We began with a small binder of two long helices, lying side by side against the start of importin subunit alpha-1 from Crotonoideae, a protein that helps carry cargo into the nucleus. The sequence we used may be only one domain of it.

The target sequence: MVSATLRKACRAISNMTAGNRSNLQRVIKANLIPPLLHLLQDEDDYEAEVKWEAVCALSNATIRGSNEQIKYPVDHGCIGPFCEHLLCEDSRTVSLCLVGLKNILKVGEAEMSDGVNHYAQVIKEFNGFHNMENLQTRQDVGEMATKILVTYRERH

The starting binder: MRRRRDDDIEDEIDRLFRELGWYNNRLENSDDDDSDSSDADDILEETLKKLYEALMELIRRFRQ

Folding the sequences together gives this model.
Amino acid sequence: MVSATLRKACRAISNMTAGNRSNLQRVIKANLIPPLLHLLQDEDDYEAEVKWEAVCALSNATIRGSNEQIKYPVDHGCIGPFCEHLLCEDSRTVSLCLVGLKNILKVGEAEMSDGVNHYAQVIKEFNGFHNMENLQTRQDVGEMATKILVTYRERH
Amino acid sequence: MRRRRDDDIEDEIDRLFRELGWYNNRLENSDDDDSDSSDADDILEETLKKLYEALMELIRRFRQ
Repeated sequence: MVSATLRKACRAISNMTAGNRSNLQRVIKANLIPPLLHLLQDEDDYEAEVKWEAVCALSNATIRGSNEQIKYPVDHGCIGPFCEHLLCEDSRTVSLCLVGLKNILKVGEAEMSDGVNHYAQVIKEFNGFHNMENLQTRQDVGEMATKILVTYRERH
Repeated sequence: MRRRRDDDIEDEIDRLFRELGWYNNRLENSDDDDSDSSDADDILEETLKKLYEALMELIRRFRQ
């Protein structure tokens, strides 16, 4: 069954991105990140479990990666899918997306050159901070969403 | 005995999944990484290349 086999392939990738930075670099070198981002596009109607494994693999990369390793999926367009999947009912998926966006924002803060966090601007373009505002009242993820908004959207 | 094409890709993913699990388990059991680890890294790199090829074929079959 193609969908079940796809899910297993994505799980293999997520296990690798959950490992050390050397394993993550091997995933990057093998060009495994762009296909994950393809699976998150809605045009092809991939099953929810395939999409969840893809989100998991990408979020793991933002947890384990160096700044350069985190910039790689960002350069390939991972911010949009993370922002869109904040709209998901599944709190596991929402939590993974919040973690991913937080770690991306930390890279953007570390690499500010003119006082502007460029990744925060991209998140804004995808309505990511708006989606986080809507999450603030959810008991399971609202505290994390609030912390991200206070830290990154509007500095005092 | 020849396998059908669908069985071949599923079997390939199963094999790759087990092989990657072996490398992850090996990493947890080894503190002293000398030059022998570079040969294991070359095998890992080839395993991931095969995973990429299998993944792209699965995407192609899904989009058919």

The binder's first helix ran along the target's first helix. There Ile13 rested against the target's Thr5, Lys8 and Ala9, Phe17 covered Lys8, Arg11 and Ala12, and Leu20 met Met16. Asp14 formed a salt bridge with Lys8, and Asn24 a hydrogen bond with Asn23. The second helix reached further. Its Asp41 and Glu45 paired with the target's Arg26 and Lys29, Leu44 and Leu48 lay over Met16 and Arg26, and Tyr52 sat against Asn31, Leu32 and Pro35. Near the helix's end, Leu58 touched Thr5 and Leu6, Ile59 met His38 and Leu39, and Phe62 reached Val2, Asp45 and Tyr46. Nobody had measured binding for any of this: the structures and the verdicts alike were computed predictions.

The first design carried three substitutions, F17I, N24K and F62L. It was more likely to bind, by the model, and became the parent sequence. Ile17 kept the target's Lys8 and Ala12 and exchanged Arg11 for Ala9. Lys24 gave up the hydrogen bond to Asn23 and lay against Met16, while Leu62 kept Val2 and turned from Asp45 and Tyr46 to Leu6. A smaller aliphatic side chain at 17 may suit the target's small alanines, but the three changes came together and can't be credited separately.

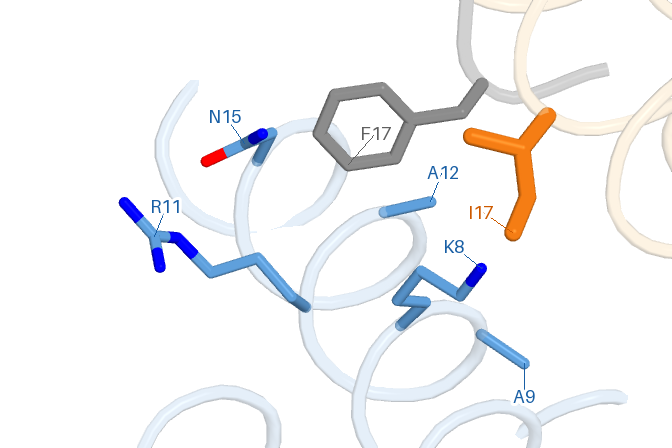
F17I beside the target's Lys8, Ala9, Arg11, Ala12 and Asn15, with the old side chain in gray, the new one in orange and the target's residues in blue. Throughout, dashed lines are the polar contacts of just the one model drawn; the discussion ignores those that don't recur across predictions.

Next came Y52Q with L62F, which put the phenylalanine back at 62. Predicted binding was unchanged, and the parent sequence stayed. Tyr52 had held a hydrogen bond to the target's Asn31 and contacts with Asn31, Leu32 and Pro35; Gln52 kept only Asn31 and Leu32. Phe62 still touched Val2 and swapped Leu6 for Tyr46. The lost aromatic ring probably explains the lost proline contact, yet the model charged nothing for it overall.

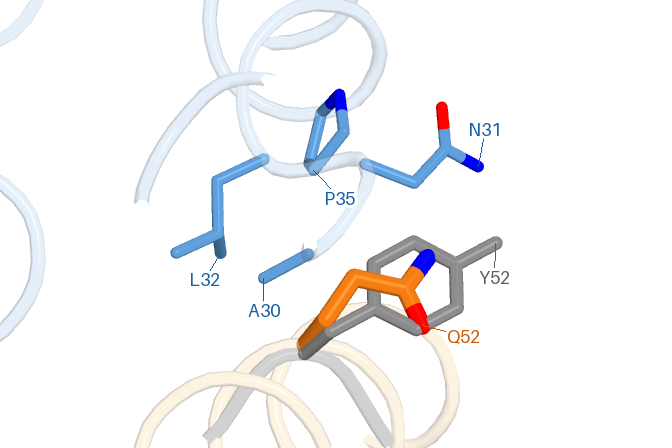
Y52Q beside the target's Ala30, Asn31, Leu32 and Pro35.

The following design combined L44K, K49L and L58F. The result was a large predicted loss, and it was dropped. In the parent sequence Leu44 covered the target's Met16 and Arg26, Lys49 lay on Ala30, and Leu58 nestled among Val2, Thr5 and Leu6. With the substitutions, the model couldn't settle on a way to dock the binder, so there were no new contacts to read. Lys44 would have brought a positive charge towards Arg26, which may be part of the trouble.

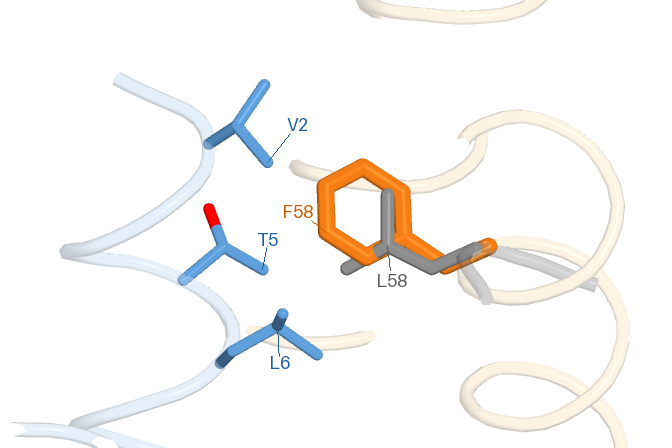
L58F beside the target's Val2, Thr5 and Leu6.

L58F appeared again, now with E45P and K49M. Predicted binding was reduced, so the parent sequence held. Here the complex did dock, and Phe58 kept all three of its neighbors, Val2, Thr5 and Leu6. Glu45, however, had paired with the target's Lys29, and Pro45 only grazed Arg26; Met49 made slight contact with Ala30. Proline can't carry the negative charge and fits poorly inside a helix, so E45P is a likely contributor, though not a proven one.

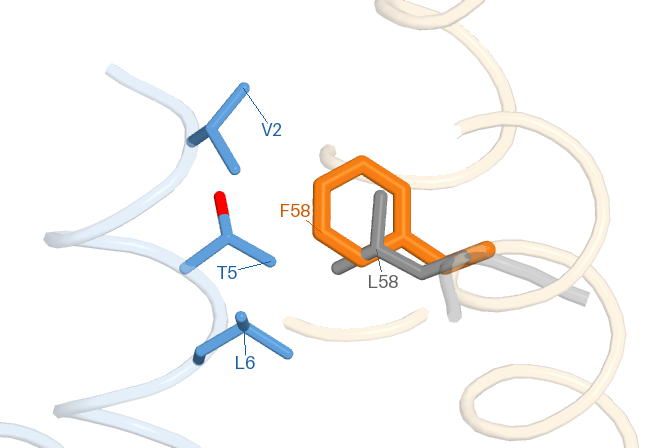
L58F beside the target's Val2, Thr5 and Leu6, from the design that also carried E45P.

Then we looked at I13T, D14K and L48R together. This was far less likely to bind, by the model, and went no further. Ile13 had touched the target's Thr5, Asp14 had paired with Lys8, and Leu48 had rested on Arg26 and Leu32. Once more no dependable docked arrangement emerged. Two of the changes set a positive charge near one of the target's own, Lys14 by Lys8 and Arg48 by Arg26, and repulsion is a reasonable suspect.

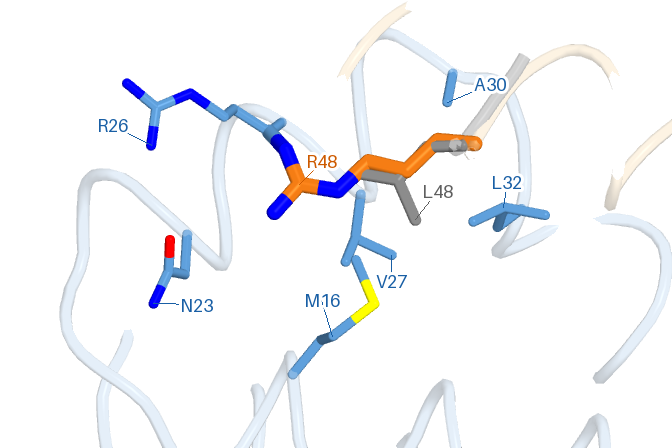
L48R beside the target's Met16, Asn23, Arg26, Val27, Ala30 and Leu32.

E10N, L58V and L62A made up the next design, and predicted binding held level; the parent sequence remained. Glu10 had bonded to the backbone of the target's Val2 and touched Val2 and Thr5. Asn10 instead formed hydrogen bonds with Thr5 and Lys8. Val58 kept Thr5 and Leu6 but lost Val2, and Ala62 scarcely reached Val2. The shorter side chains plausibly account for the thinner contacts, and the new hydrogen bonds may have made up for them.

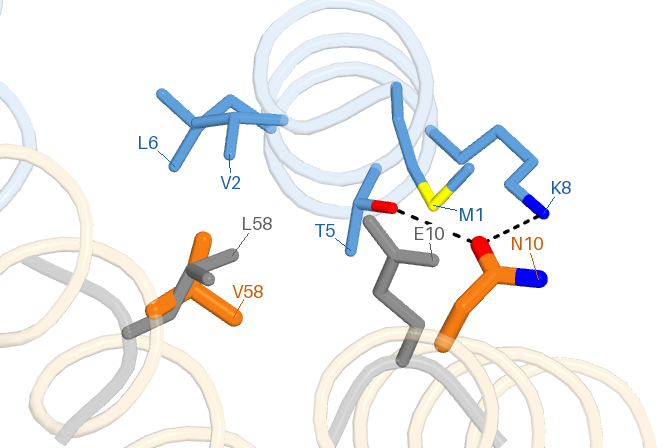
L58V and E10N beside the target's Met1, Val2, Thr5, Leu6 and Lys8.

The next pair was D14L and E28D. No real change was predicted, and neither was carried forward. Asp14's salt bridge with the target's Lys8 disappeared, leaving Leu14 with only a glancing touch there. Asp28, like Glu28 before it, stayed at the margin near Asn23. Leucine has no charge to offer Lys8, but unlike the lysine tried earlier it has none to repel it either.

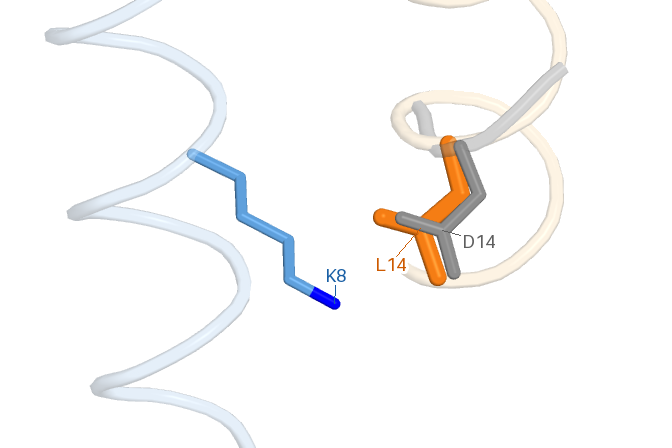
D14L beside the target's Lys8.

With L51M and I59V, the model again saw nothing to choose between the new design and the parent sequence, which stayed in place. Met51 was as lightly engaged as Leu51, brushing the target's Ala9, Ile13 and Leu32. Ile59 had sat firmly on His38 and Leu39, whereas Val59 met them only weakly, along with Tyr46. Valine is smaller, which probably explains the looser fit.

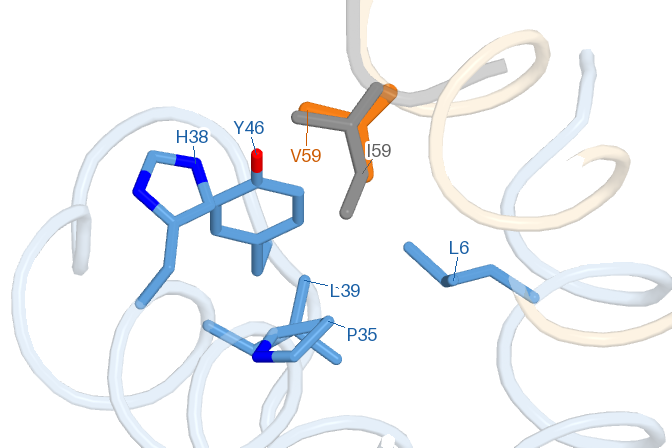
I59V beside the target's Leu6, Pro35, His38, Leu39 and Tyr46.

Next were R2P, D6E and L48F. We got a predicted loss, and the parent sequence was kept. Positions 2 and 6 had no steady contact with the target before or after. Phe48 actually touched more than Leu48 had, adding Met16, Val27 and Ala30 to Arg26 and Leu32. Elsewhere, Tyr52 lost its hydrogen bond to Asn31. The larger ring may have crowded its surroundings, but the contacts alone don't explain the result.

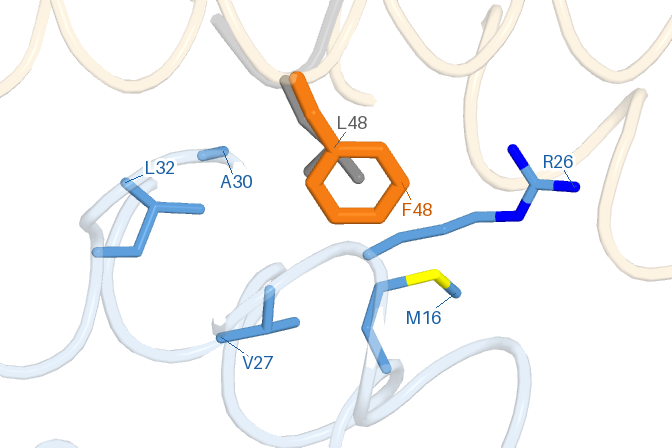
L48F beside the target's Met16, Arg26, Val27, Ala30 and Leu32.

Position 48 changed again in a design with E28Q, L48I and K49A. It was less likely to bind, by the model, and was set aside. Ile48 kept the target's Arg26, gained Met16 and Ala30, and let go of Leu32. Gln28 remained marginal beside Asn23. Ala49 lost the contact Lys49 had made with Ala30, presumably because alanine is too short to reach; whether that drove the result, three joint changes can't tell us.

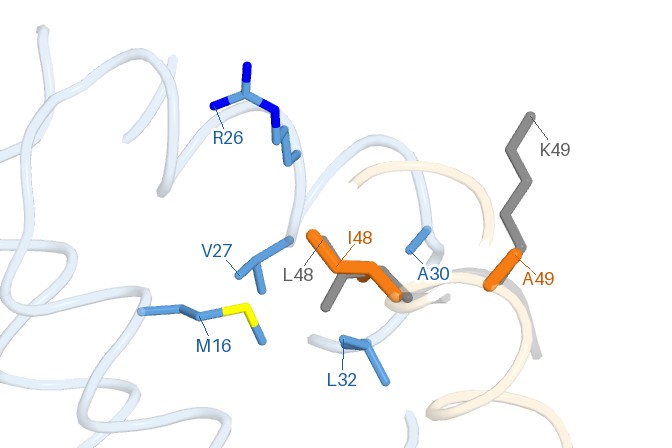
L48I and K49A beside the target's Met16, Arg26, Val27, Ala30 and Leu32.

R3K and Y52H followed, and predicted binding was about where it had been. The parent sequence stood. Position 3 touched nothing steadily in either form. His52 kept the target's Asn31, Leu32 and Pro35, and hydrogen-bonded to both the side chain and the backbone of Asn31. Histidine is also aromatic and polar, so it seems a natural stand-in for tyrosine here.

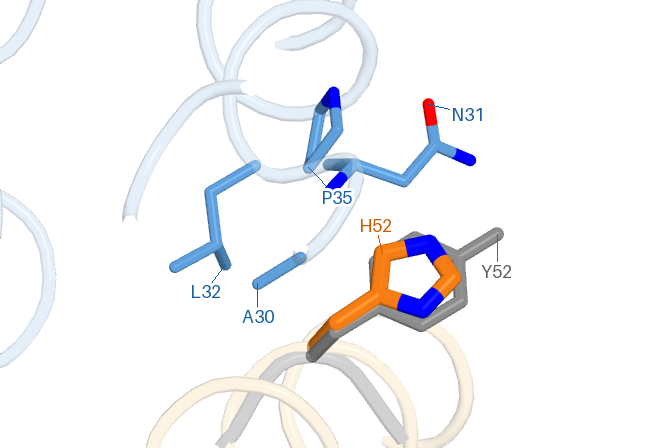
Y52H beside the target's Ala30, Asn31, Leu32 and Pro35.

The next design paired L20I with I59M. This one brought a predicted gain and became the new parent sequence, carrying both substitutions forward. Ile20 stayed on the target's Met16, just as Leu20 had, and Met59 stayed on His38 and Leu39. Glu45 lost some of its contact with Lys29 but kept the salt bridge. With the main contacts so alike, they don't show where the gain came from, or which substitution brought it.

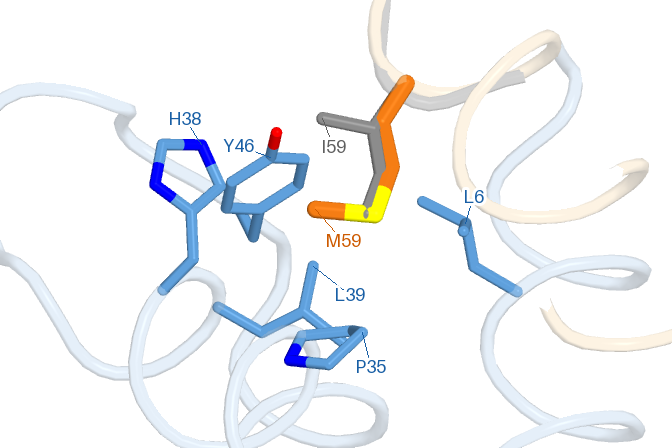
I59M beside the target's Leu6, Pro35, His38, Leu39 and Tyr46.

On that new background came L44Y and K49A. Predicted binding was reduced, and the design was not kept. Tyr44 held on to the target's Arg26 but lost Met16, which Leu48 then picked up. Ala49 once again had no steady contact, where Lys49 had covered Ala30. Swapping an oily side chain for a bulkier, more polar one may have cost some fit at Met16.

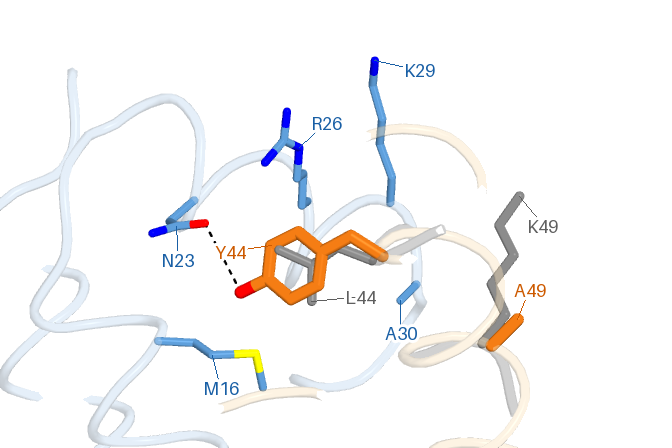
L44Y and K49A beside the target's Met16, Asn23, Arg26, Lys29 and Ala30.

We then saw Y52Q and L62F return, joined by R63K. Predicted binding was unchanged, as it had been for the pair on the earlier background, and the parent sequence remained. Gln52 again lost the hydrogen bond to Asn31 and the contact with Pro35, and Phe62 again chose Val2 and Tyr46. Lys63 formed a salt bridge with the target's Asp44, a sensible pairing of opposite charges that brought no visible advantage.

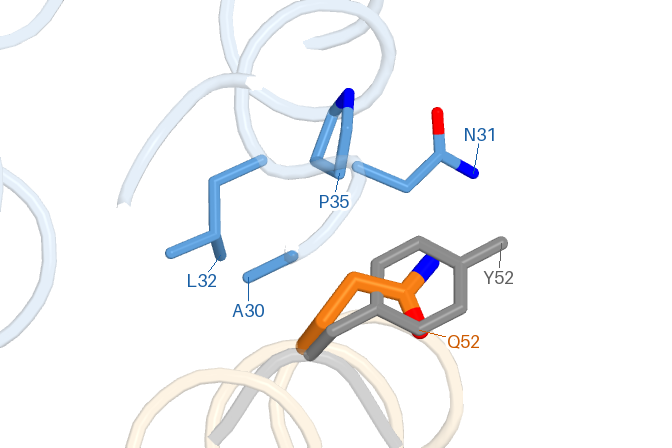
Y52Q beside the target's Ala30, Asn31, Leu32 and Pro35, from the design that also carried R63K.

E10L and L27W came next. The model predicted a loss, so neither moved forward. Leu10 kept the target's Val2 and Thr5 and added Met1, while Trp27 lost the light touch Leu27 had made on Arg26. Leu58 also let go of Thr5. Leucine removed a negative charge from a stretch near Lys8, which may matter, but the contacts give no firm answer.

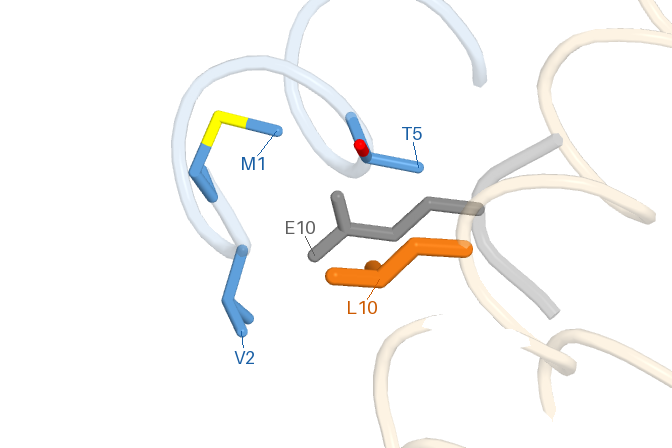
E10L beside the target's Met1, Val2 and Thr5.

The next design held I17L, I20T and R63K. It suffered a large predicted loss, and the parent sequence was retained. Leu17 kept the target's Lys8 and Ala12 but traded Ala9 for Arg11. Thr20 still touched Met16 and gained hydrogen bonds to Asn15 and to the backbone of Ala12. Lys63 paired with Asp44 as before. Threonine is more polar than isoleucine, and its new hydrogen bonds may not have repaid the loss of an oily surface at Met16.

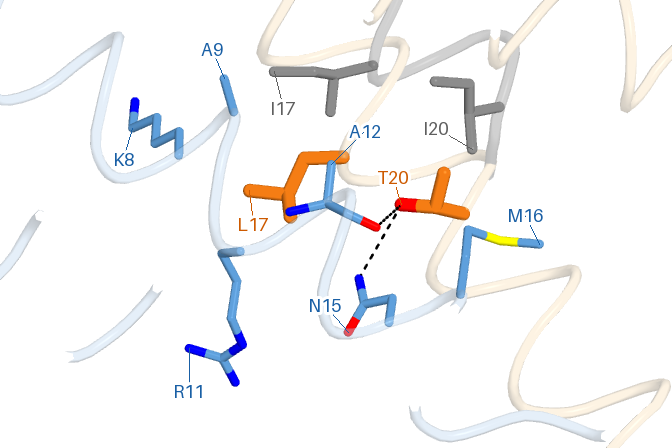
I17L and I20T beside the target's Lys8, Ala9, Arg11, Ala12, Asn15 and Met16.

L48K and L58F were then tried together. By the model this was far less likely to bind, and the parent sequence stayed. Leu48 had rested on the target's Arg26 and Leu32, and Leu58 on Val2, Thr5 and Leu6. No trustworthy docking was found for the new version. As with the arginine tried at 48, a lysine there would set like charges near each other at Arg26, a probable part of the problem.

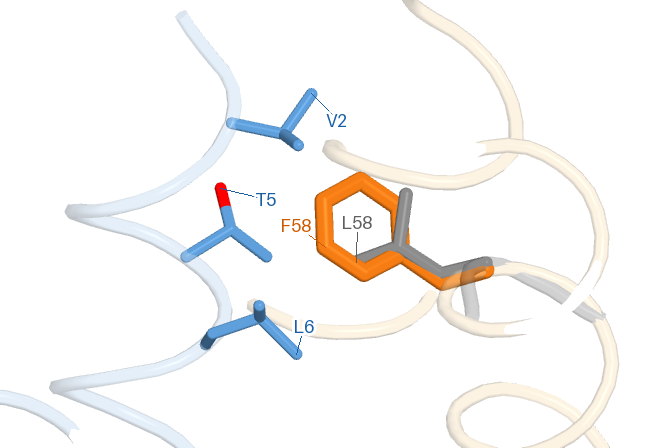
L58F laid onto the earlier design's pose, beside the target's Val2, Thr5 and Leu6.

Then came I13D, L27I and R63H. Predicted binding fell sharply, and the design was rejected. Asp13 lost the target's Thr5 altogether, and the whole binder shifted. Asp14's salt bridge with Lys8 broke, even as Ile27 found Met16 and His63 gained contacts with His38, Asp44 and Tyr46. A charged side chain in place of an oily one at 13 likely weakened the packing there.

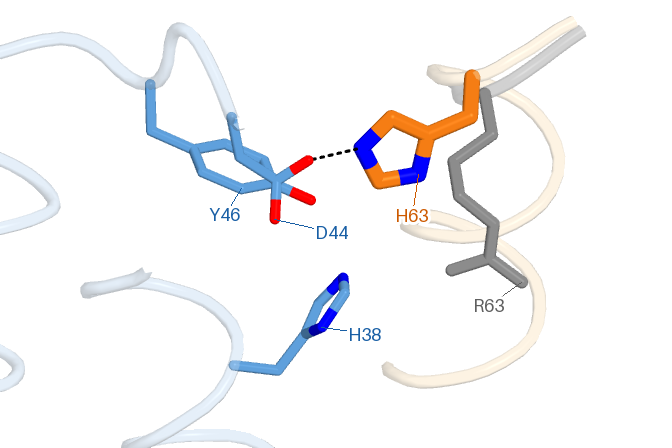
R63H beside the target's His38, Asp44 and Tyr46.

That left the design with L20I and I59M, built on F17I, N24K and F62L, as the best of the series, more likely to bind than the starting binder, by the model.

Its sequence: MRRRRDDDIEDEIDRLIREIGWYKNRLENSDDDDSDSSDADDILEETLKKLYEALMELMRRLRQ

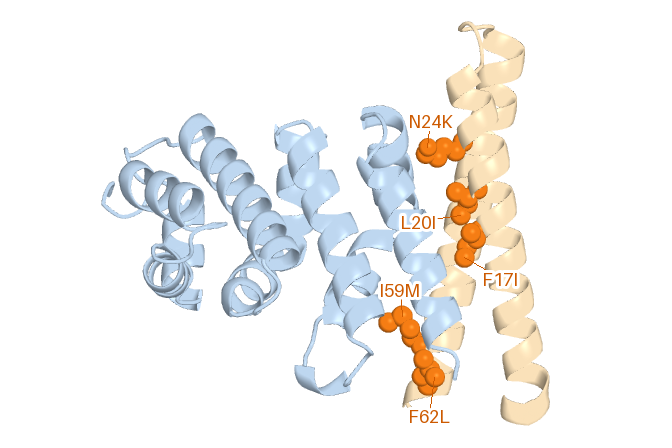
The whole complex, with the target in pale blue, the binder in pale orange and the side chains that differ from the start shown as orange spheres.

So what does this target want from a binder? The predictions favor an oily stripe along both helices. On the first, that means isoleucine at 13, 17 and 20, against the target's Thr5, Ala9, Ala12 and Met16; threonine or aspartate at 13, and threonine at 20, appeared only in designs with large predicted losses. On the second, it means leucine at 44 and 48, over Met16, Arg26 and Leu32. Every replacement tried at those two positions came with a predicted loss, and the designs that put lysine or arginine there fared worst.

The target's surface is rich in positive charge, so the predictions favor acidic residues at 14, 41 and 45, facing Lys8, Arg26 and Lys29. Asp14 could become leucine without predicted harm, but lysine there came with a large loss. Asp41 was never varied, so its role rests on its contact alone. Lys49, over Ala30, is worth keeping, since leucine, methionine and alanine there all came in weaker designs.

Some positions looked forgiving. Position 52 accepted glutamine or histidine, and 62 accepted phenylalanine or alanine. Position 58 tolerated valine, while phenylalanine there always accompanied a loss. At 59, methionine came with a gain and valine with no change. The things to avoid are added positive charge near Lys8 and Arg26, polar groups in the oily stripe, and proline within the second helix. Because every design changed several residues at once, these remain leads to test one at a time.